Our starting design is an antibody Fv directed at a putative Se/S carrier protein-like domain-containing protein from Clostridiaceae.

Target sequence: MQYEEQYIFVFASNYHGYYIEELLKRHNIKCTLRKAPRAVGKSCNTAIYISEKDLEKAVGLIKQGKTTYQGLYKISIAADHTTEYVKINM

Starting design: VH: QVELVQSGAEVKKPGESLKISCKGSGYTFTRYFIGWVRQAPGKGLEWMGEIYAKRSSIEYSPSFQGQVTISADKSISTAYLQWSSLKASDTAMYYCARAPLRGYRMDYWGQGTLVTVSS VL: DIALTQPASVSGSPGQSITISCTGTSSDVDAYDYVSWYQQHPGKAPKLMIYEDSKRPSGVSNRFSGSKSGNTASLTISGLQAEDEADYYCSSLIINTDHIVFGGGTKLTVL

Computed backbone of the complex, before any changes:
Amino acid sequence: MQYEEQYIFVFASNYHGYYIEELLKRHNIKCTLRKAPRAVGKSCNTAIYISEKDLEKAVGLIKQGKTTYQGLYKISIAADHTTEYVKINM
Amino acid sequence: QVELVQSGAEVKKPGESLKISCKGSGYTFTRYFIGWVRQAPGKGLEWMGEIYAKRSSIEYSPSFQGQVTISADKSISTAYLQWSSLKASDTAMYYCARAPLRGYRMDYWGQGTLVTVSS
Amino acid sequence: DIALTQPASVSGSPGQSITISCTGTSSDVDAYDYVSWYQQHPGKAPKLMIYEDSKRPSGVSNRFSGSKSGNTASLTISGLQAEDEADYYCSSLIINTDHIVFGGGTKLTVL
Repeated sequence: MQYEEQYIFVFASNYHGYYIEELLKRHNIKCTLRKAPRAVGKSCNTAIYISEKDLEKAVGLIKQGKTTYQGLYKISIAADHTTEYVKINM
Repeated sequence: QVELVQSGAEVKKPGESLKISCKGSGYTFTRYFIGWVRQAPGKGLEWMGEIYAKRSSIEYSPSFQGQVTISADKSISTAYLQWSSLKASDTAMYYCARAPLRGYRMDYWGQGTLVTVSS
Repeated sequence: DIALTQPASVSGSPGQSITISCTGTSSDVDAYDYVSWYQQHPGKAPKLMIYEDSKRPSGVSNRFSGSKSGNTASLTISGLQAEDEADYYCSSLIINTDHIVFGGGTKLTVL
């Protein structure tokens, strides 16, 4: 089974994360806000998980909102079945 | 009209507990952070911490972690700052302020609550 | 130990321009988010004067302007008036901490 939410935006603060969550939801993008995985963020970082189908729209909205993400990652399953996070440049 | 109204001045003794309040009106309370700022007599502003009531998300300044409790009751649009055991050094003016999600700033401030802890 | 440093005091004569600096103690310019500036008259709550480095809220005189270069922000007040005599604080969000810091404050005296 593929992950439904395959992409993670990592933000520098709760201010950034909460703002973008509300922005994406207002534009009918399903997303989940959580603390960032330790592999891709510091303990205080906020992450927003989204599906691949919404990725381009989400990136556009975040840039229009004059908010930057610290990183964008794709969730990937390694050959040994562990979860990996592959940084995406967009 | 956005307004933050704080509870009245307090005169306390060391060791007593205290809970002060900040009631927001004229806006959707759960869509903003409420921050608490201390100003000791003749001193500058010190950020103590903040709450985002929609998610019950609380952050404390390292200087105040474990010294105070920040909370909110979103049903009455009110944030709280609480001490379990006051010290003389807690004598200060305490402000609450509202902060939008986009771009940090404290755009509206309460009138302040003067807390005096006499030894 | 990430902080904001301001001069303790500045002064100017009516009609002059003055600048108040706010410098981050970290050399990492990306450690700080946007800067905001607050004016506080004695016995009053602070008032937001500048946000997002250079923007003015509605009702704030265009005599107040803000800028930022590197880890230093500046508040400039042109055409000084007696009512500008107050304490001024800069503030910023520290990236990756969700923590807010204030500068130590600057007392502006209008002579």

The prefixes H: and L: mark the binder's heavy and light chains, and unprefixed residues belong to the target. Numbering runs sequentially along each chain. All structures and binding effects here come from computation, not measurement.

The binder sits mainly against a target helix. Y15 is surrounded by H:F33, H:A99, H:Y104 and L:L93, and hydrogen-bonds to H:E50. Y18 meets H:F33, H:Y52, H:R55, H:S57 and H:L101, while Y19 lies against H:L101 and H:R102. On one side of these tyrosines, H:K54 and H:R55 form salt bridges with E22 and E21 respectively. On the other, CDR-L3 reaches A12 and N14.

Each candidate is made from, and compared with, the best design so far, which we call the working design.

## Candidate 1: H:R31K

If we introduce H:R31K, what we see is steady predicted binding. The CDR-H1 arginine sits near the like-charged R26, whereas lysine makes no lasting target contact. Any repulsion relieved seems unimportant, and the working design stays as it is.

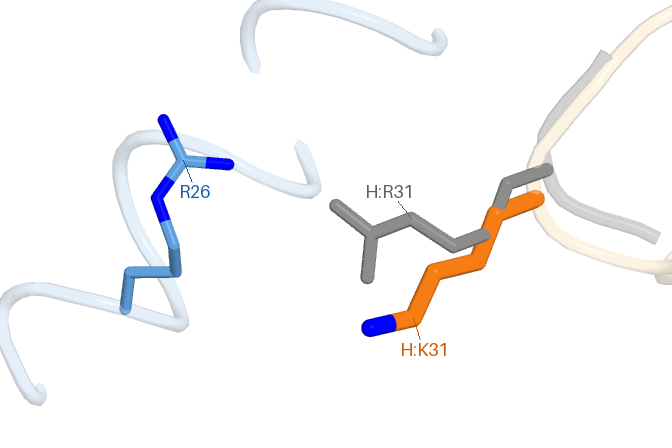
H:R31K beside target R26, with the old side chain gray, the new one orange and the target blue. Only one of the repeated predictions is pictured each time, with dashes for its possible hydrogen bonds; a bond that most other predictions lack is treated as absent in the text.

## Candidate 2: H:P100G

Once H:P100G is made, the binder is expected to grip the target more tightly than the working design does. This CDR-H3 proline only grazes Y15, and glycine has no stable contact. Elsewhere, H:L101 reaches E22 and L:I95 meets H16, while L:N96 loses its hydrogen bonds to A12 and N45. Glycine's freer backbone may let the loop settle more favorably. We carry this mutation forward.

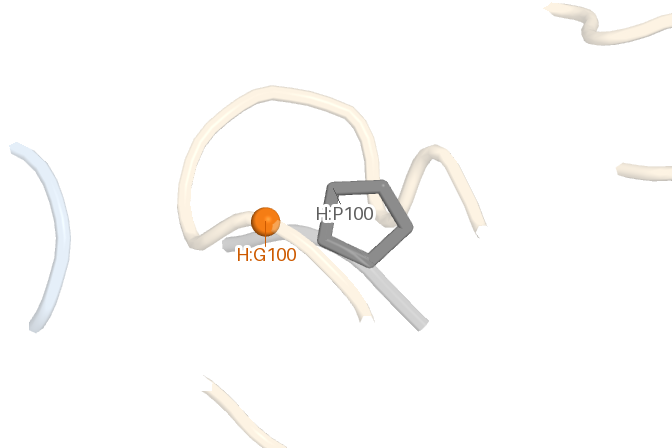
H:P100G, with no target residue near enough to draw.

## Candidate 3: H:Y52L

Predicted affinity following H:Y52L turns out about unchanged. Leucine rests against Y18 as the CDR-H2 tyrosine does, and H:R31 gains a salt bridge to E22. An aromatic ring appears dispensable here, but without an advantage the mutation is not kept.

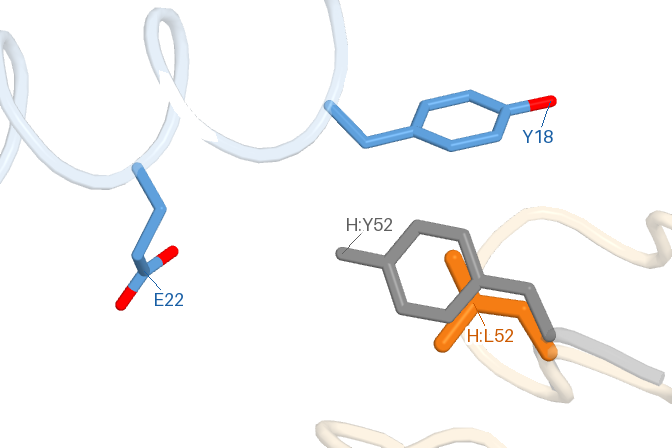
H:Y52L with target Y18 and E22.

## Candidate 4: L:I95L

We try L:I95L; binding drops, according to the model. In CDR-L3, isoleucine contacts H16 on the helix, whereas leucine lies against the loop residue A12. The hydrogen bond from H:R102 to Y19 also disappears. Since the side chains are isomers, the position of the branch probably matters. Isoleucine stays.

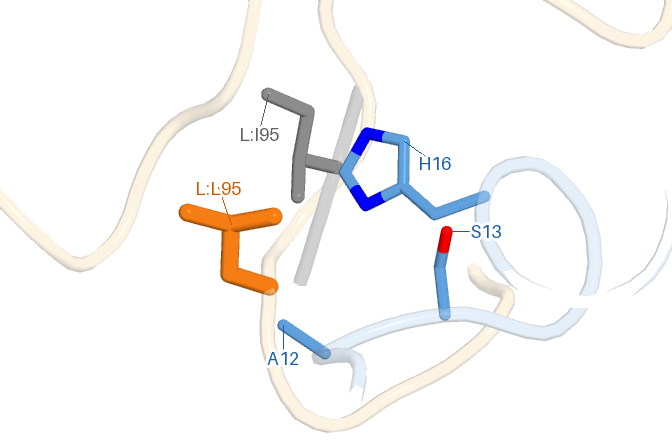
L:I95L with target A12, S13 and H16.

## Candidate 5: H:Y52F

The H:Y52F variant is predicted to engage the target less strongly than the working design. Phenylalanine still contacts Y18, and H:R55 comes near the like-charged K25. The missing hydroxyl cannot be the whole reason, because leucine lacks it too and is tolerated. The contacts offer no clear explanation, and we retain tyrosine.

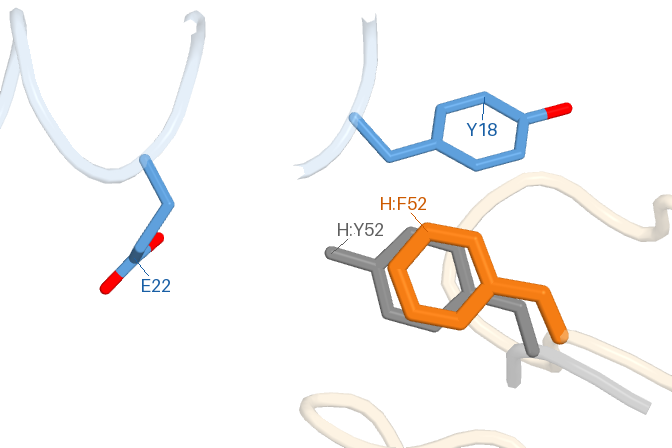
H:Y52F with target Y18 and E22.

## Candidate 6: L:D53S

If we introduce L:D53S, the model gives us looser binding. The CDR-L2 aspartate is just within reach of K66, while serine has no persistent contact, and H:L101 loses touch with E22. Opposite charges attract even without close packing, which may explain the value of this peripheral aspartate. It remains in place.

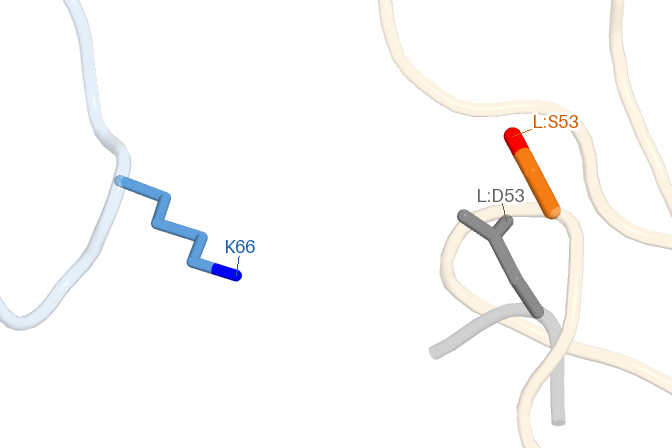
L:D53S with target K66.

## Candidate 7: H:F33W

Once H:F33W is made, the binder is expected to hold the target about as tightly as before. Both rings lie against Y15 and Y18. This CDR-H1 site seems to have room for a larger aromatic without rewarding it, so the working design keeps phenylalanine.

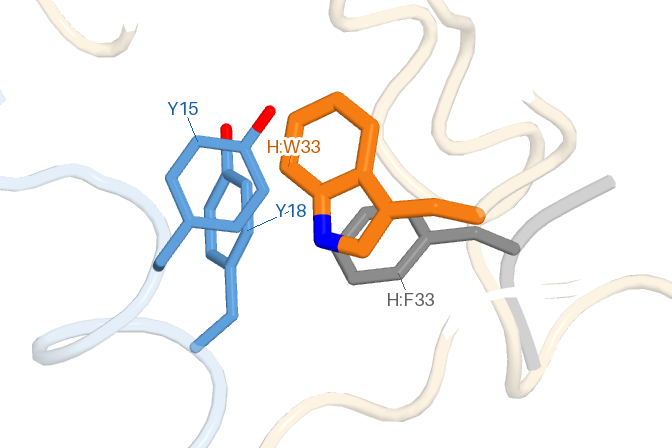
H:F33W with target Y15 and Y18.

## Candidate 8: L:D98N

Computed affinity following L:D98N turns out lower. The CDR-L3 aspartate hydrogen-bonds to S13 and N14, including the backbone of N14. Asparagine keeps that backbone bond and adds a backbone-mediated bond with Y15, but loses the others. A negative carboxylate plausibly suits this spot better than a neutral amide, since the start of a helix exposes backbone NH groups. We keep aspartate.

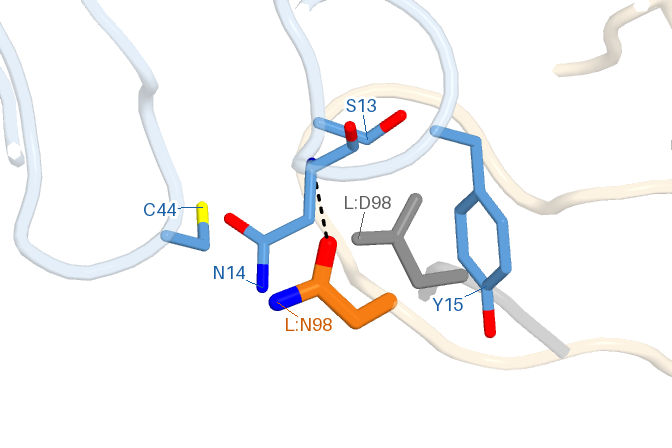
L:D98N with target S13, N14, Y15 and C44.

## Candidate 9: H:Y104G

The H:Y104G variant engages the target more strongly than the working design, by prediction. Tyrosine presses against Y15, which glycine merely brushes. Meanwhile H:R102 trades its hydrogen bond to Y19 for one to T67, H:S57 regains its packing against Y18, and H:L101 leaves E22. Removing the ring may let CDR-H3 adjust in a way that outweighs the lost contact. This mutation joins H:P100G in the working design.

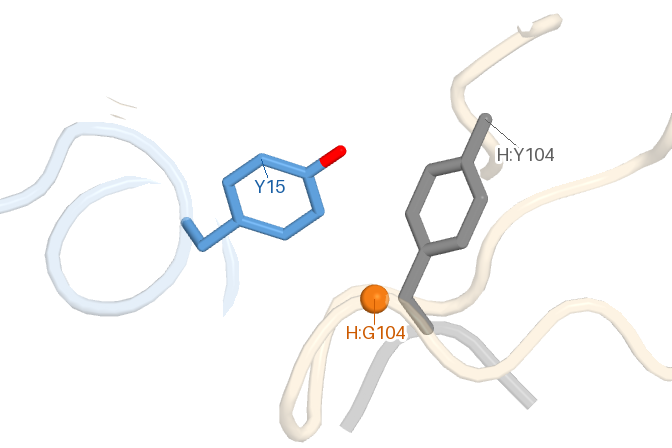
H:Y104G with target Y15.

## Candidate 10: H:L101V

We try H:L101V; modelled binding drops sharply. Like leucine, valine touches Y18 and Y19, but the salt bridge from H:K54 to E22 and the packing of H:S57 against Y18 are lost. A shorter side chain that branches next to the backbone may seat CDR-H3 less well against the tyrosines. Leucine is retained.

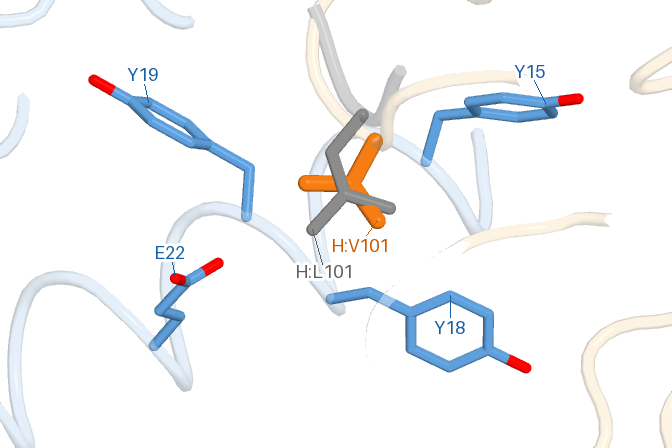
H:L101V with target Y15, Y18, Y19 and E22.

## Candidate 11: L:D98L

If we introduce L:D98L, what we see is far looser predicted binding. Aspartate hydrogen-bonds to S13 and N14, which a leucine side chain cannot do. That is a likely cause, although the variant cannot be placed reliably on the target, so its contacts are unknown. We set it aside.

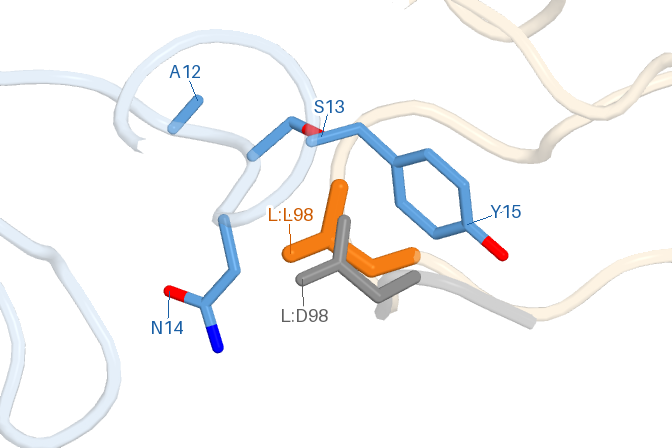
L:D98L laid onto the earlier design's pose, with target A12, S13, N14 and Y15.

## Candidate 12: L:L93R

Once L:L93R is made, the binder is expected to grip far more loosely than the working design. This CDR-L3 leucine gives Y15 a nonpolar surface to rest on. Arginine probably brings too much length and charge to that space, though no dependable structure of the complex emerges to confirm this. Leucine stays.

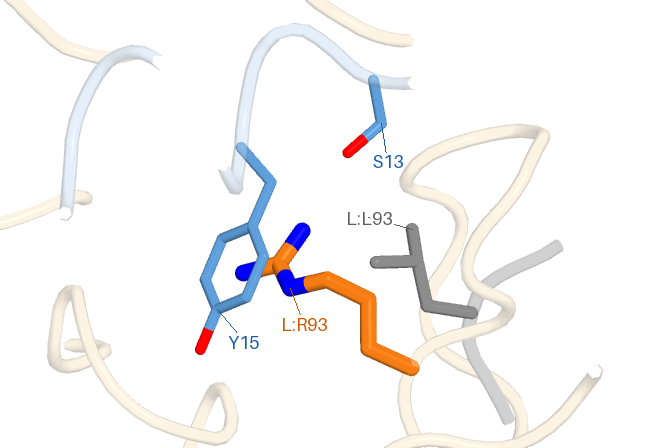
L:L93R with target S13 and Y15.

## Candidate 13: H:R55Y

Predicted affinity following H:R55Y turns out higher. The CDR-H2 arginine contacts Y18 and the strand residue L33 and forms a salt bridge with E21, but lies close to the positive K25. Tyrosine preserves the Y18 and L33 contacts, and both touches and hydrogen-bonds to E21, while H:K54 takes up a salt bridge with that glutamate. The gain may come from easing repulsion while E21 keeps a charged partner. We adopt the mutation.

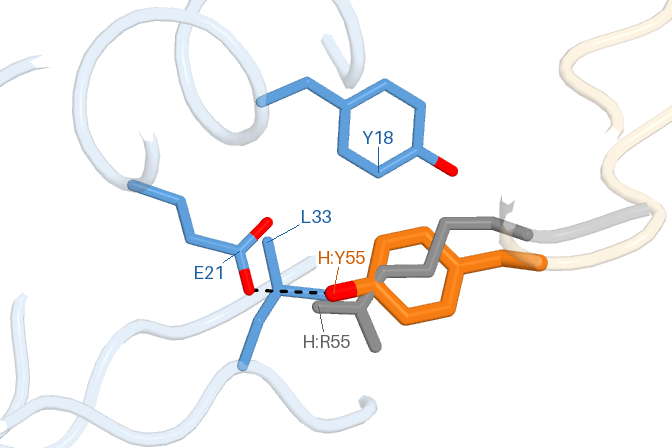
H:R55Y with target Y18, E21 and L33.

## Candidate 14: H:L101I

We try H:L101I; binding falls steeply in the model. Isoleucine maintains contact with Y18 and Y19 and even adds E22, so the contacts alone do not explain the loss. It does share valine's branching at the beta carbon, which suggests that shape matters more than size here. The working design keeps leucine.

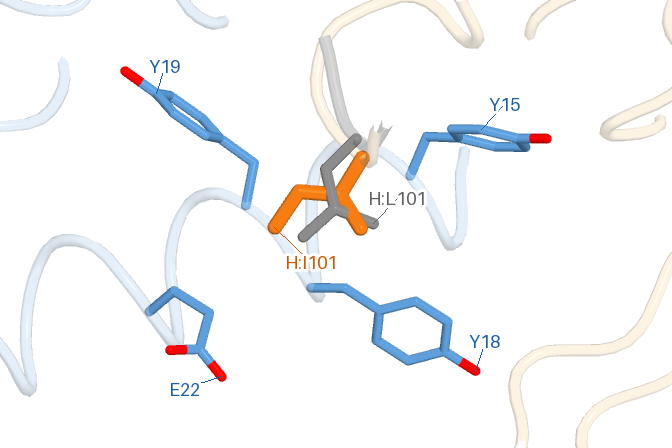
H:L101I with target Y15, Y18, Y19 and E22.

## Candidate 15: L:D98H

The H:R55Y-containing working design is now given L:D98H, and this variant is predicted to engage the target far less strongly. Histidine hydrogen-bonds to N14 and the backbone of C44, but gives up aspartate's bond to S13 and contact with Y15. L:D33 also loses its hydrogen bond to H16. The new bonds apparently cannot replace a compact negative group, and aspartate remains.

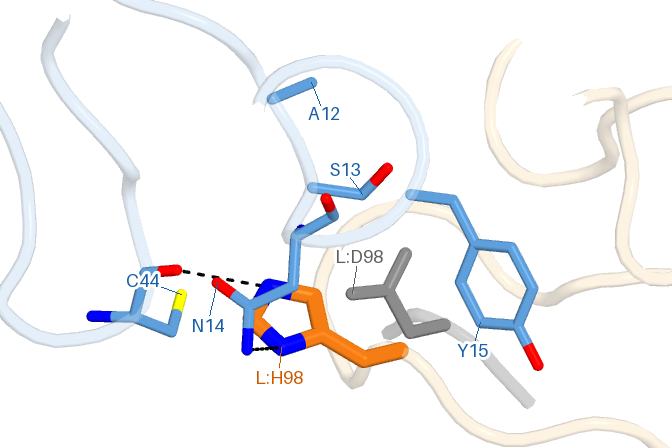
L:D98H with target A12, S13, N14, Y15 and C44.

## Candidate 16: L:L93M

If we introduce L:L93M, we see looser computed binding. Both side chains contact Y15, so no change of partner explains the result. Methionine, like arginine, is longer and more flexible than leucine, and may fit the ring less snugly. We do not keep it.

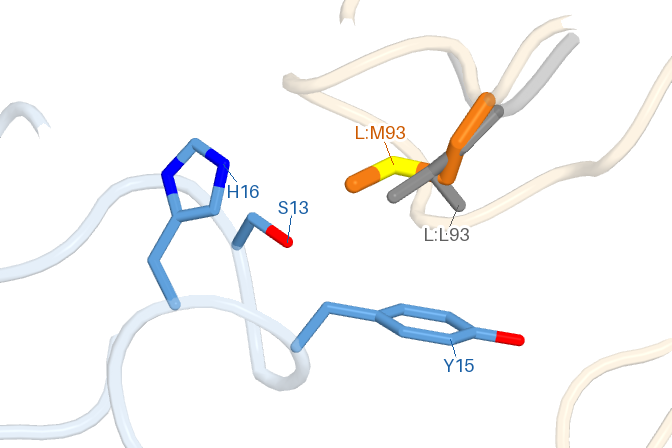
L:L93M with target S13, Y15 and H16.

## Candidate 17: L:D98L

Once L:D98L is made, this time with H:R55Y present, the predicted grip is far looser than the working design's. Again the variant has no trustworthy placement on the target. The gain in CDR-H2 seems unable to compensate for removing aspartate's hydrogen bonds to S13 and the N14 backbone. The working design stands.

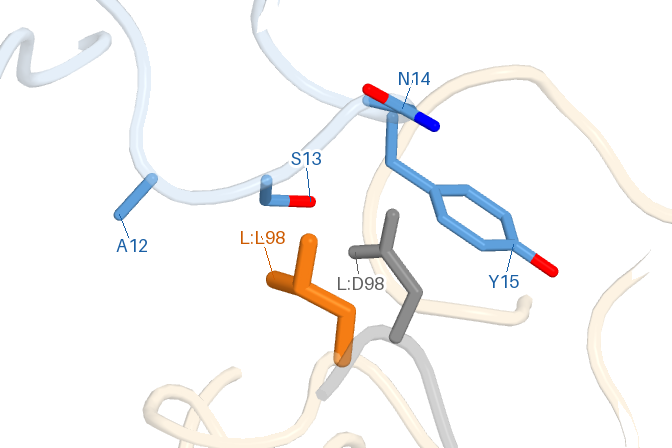
L:D98L overlaid on the earlier design's pose, with target A12, S13, N14 and Y15.

## Candidate 18: L:Y34F

Modelled affinity following L:Y34F turns out essentially unchanged. The CDR-L1 tyrosine only skims K66, and phenylalanine makes no consistent contact. The hydroxyl appears to contribute little, and the mutation is not carried forward.

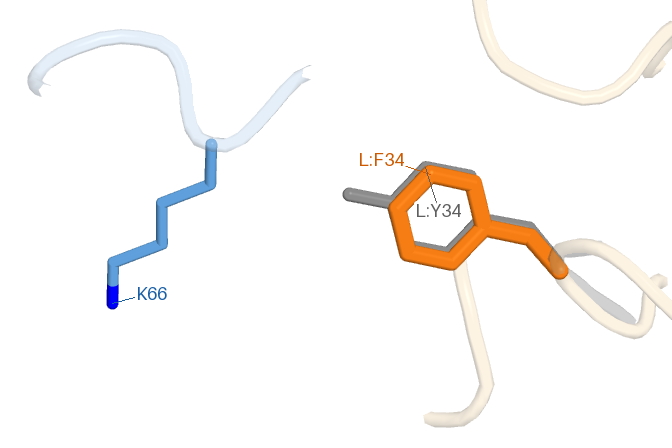
L:Y34F with target K66.

## The final design and what the target wants

The best design overall is candidate 13, which combines H:P100G, H:Y104G and H:R55Y. It is predicted to bind far better than the start, and its interface is modelled with confidence.

Final design: VH: QVELVQSGAEVKKPGESLKISCKGSGYTFTRYFIGWVRQAPGKGLEWMGEIYAKYSSIEYSPSFQGQVTISADKSISTAYLQWSSLKASDTAMYYCARAGLRGGRMDYWGQGTLVTVSS VL: DIALTQPASVSGSPGQSITISCTGTSSDVDAYDYVSWYQQHPGKAPKLMIYEDSKRPSGVSNRFSGSKSGNTASLTISGLQAEDEADYYCSSLIINTDHIVFGGGTKLTVL

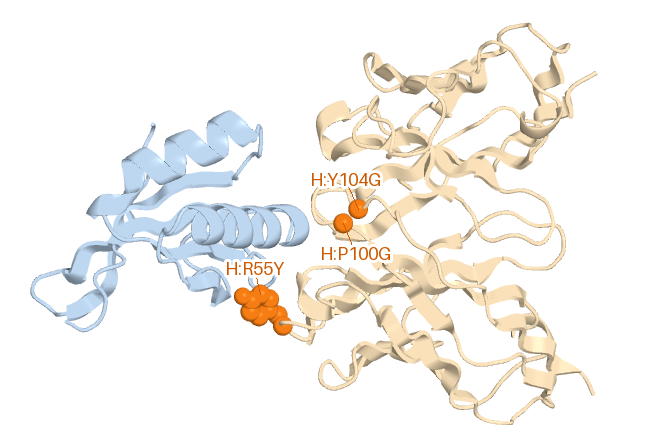
The whole final complex, with the target pale blue, the binder pale orange and the side chains that differ from the start as orange spheres.

The predictions favor a well-fitted nonpolar surface around the target's tyrosines: L:L93 against Y15, H:L101 against Y18 and Y19, and phenylalanine or tryptophan at H:33 against Y15 and Y18. Nearby, L:I95 is preferred over leucine beside H16. H:52 accepts tyrosine or leucine, but does less well with phenylalanine.

Around this core, they favor aspartate at L:98 for S13 and N14, tyrosine at H:55 with H:K54 alongside for E21 and E22, and aspartate at L:53 near K66. H:E50 and H:S57 also supply hydrogen bonds, though neither is varied here. Glycine is preferred at H:100 and H:104, perhaps because it gives CDR-H3 room to adjust.

The changes to avoid most, by these predictions, are replacing L:D98, putting a beta-branched residue at H:101, and placing arginine at L:93. On this helix, even a swap between similar hydrophobic side chains can carry a large predicted cost.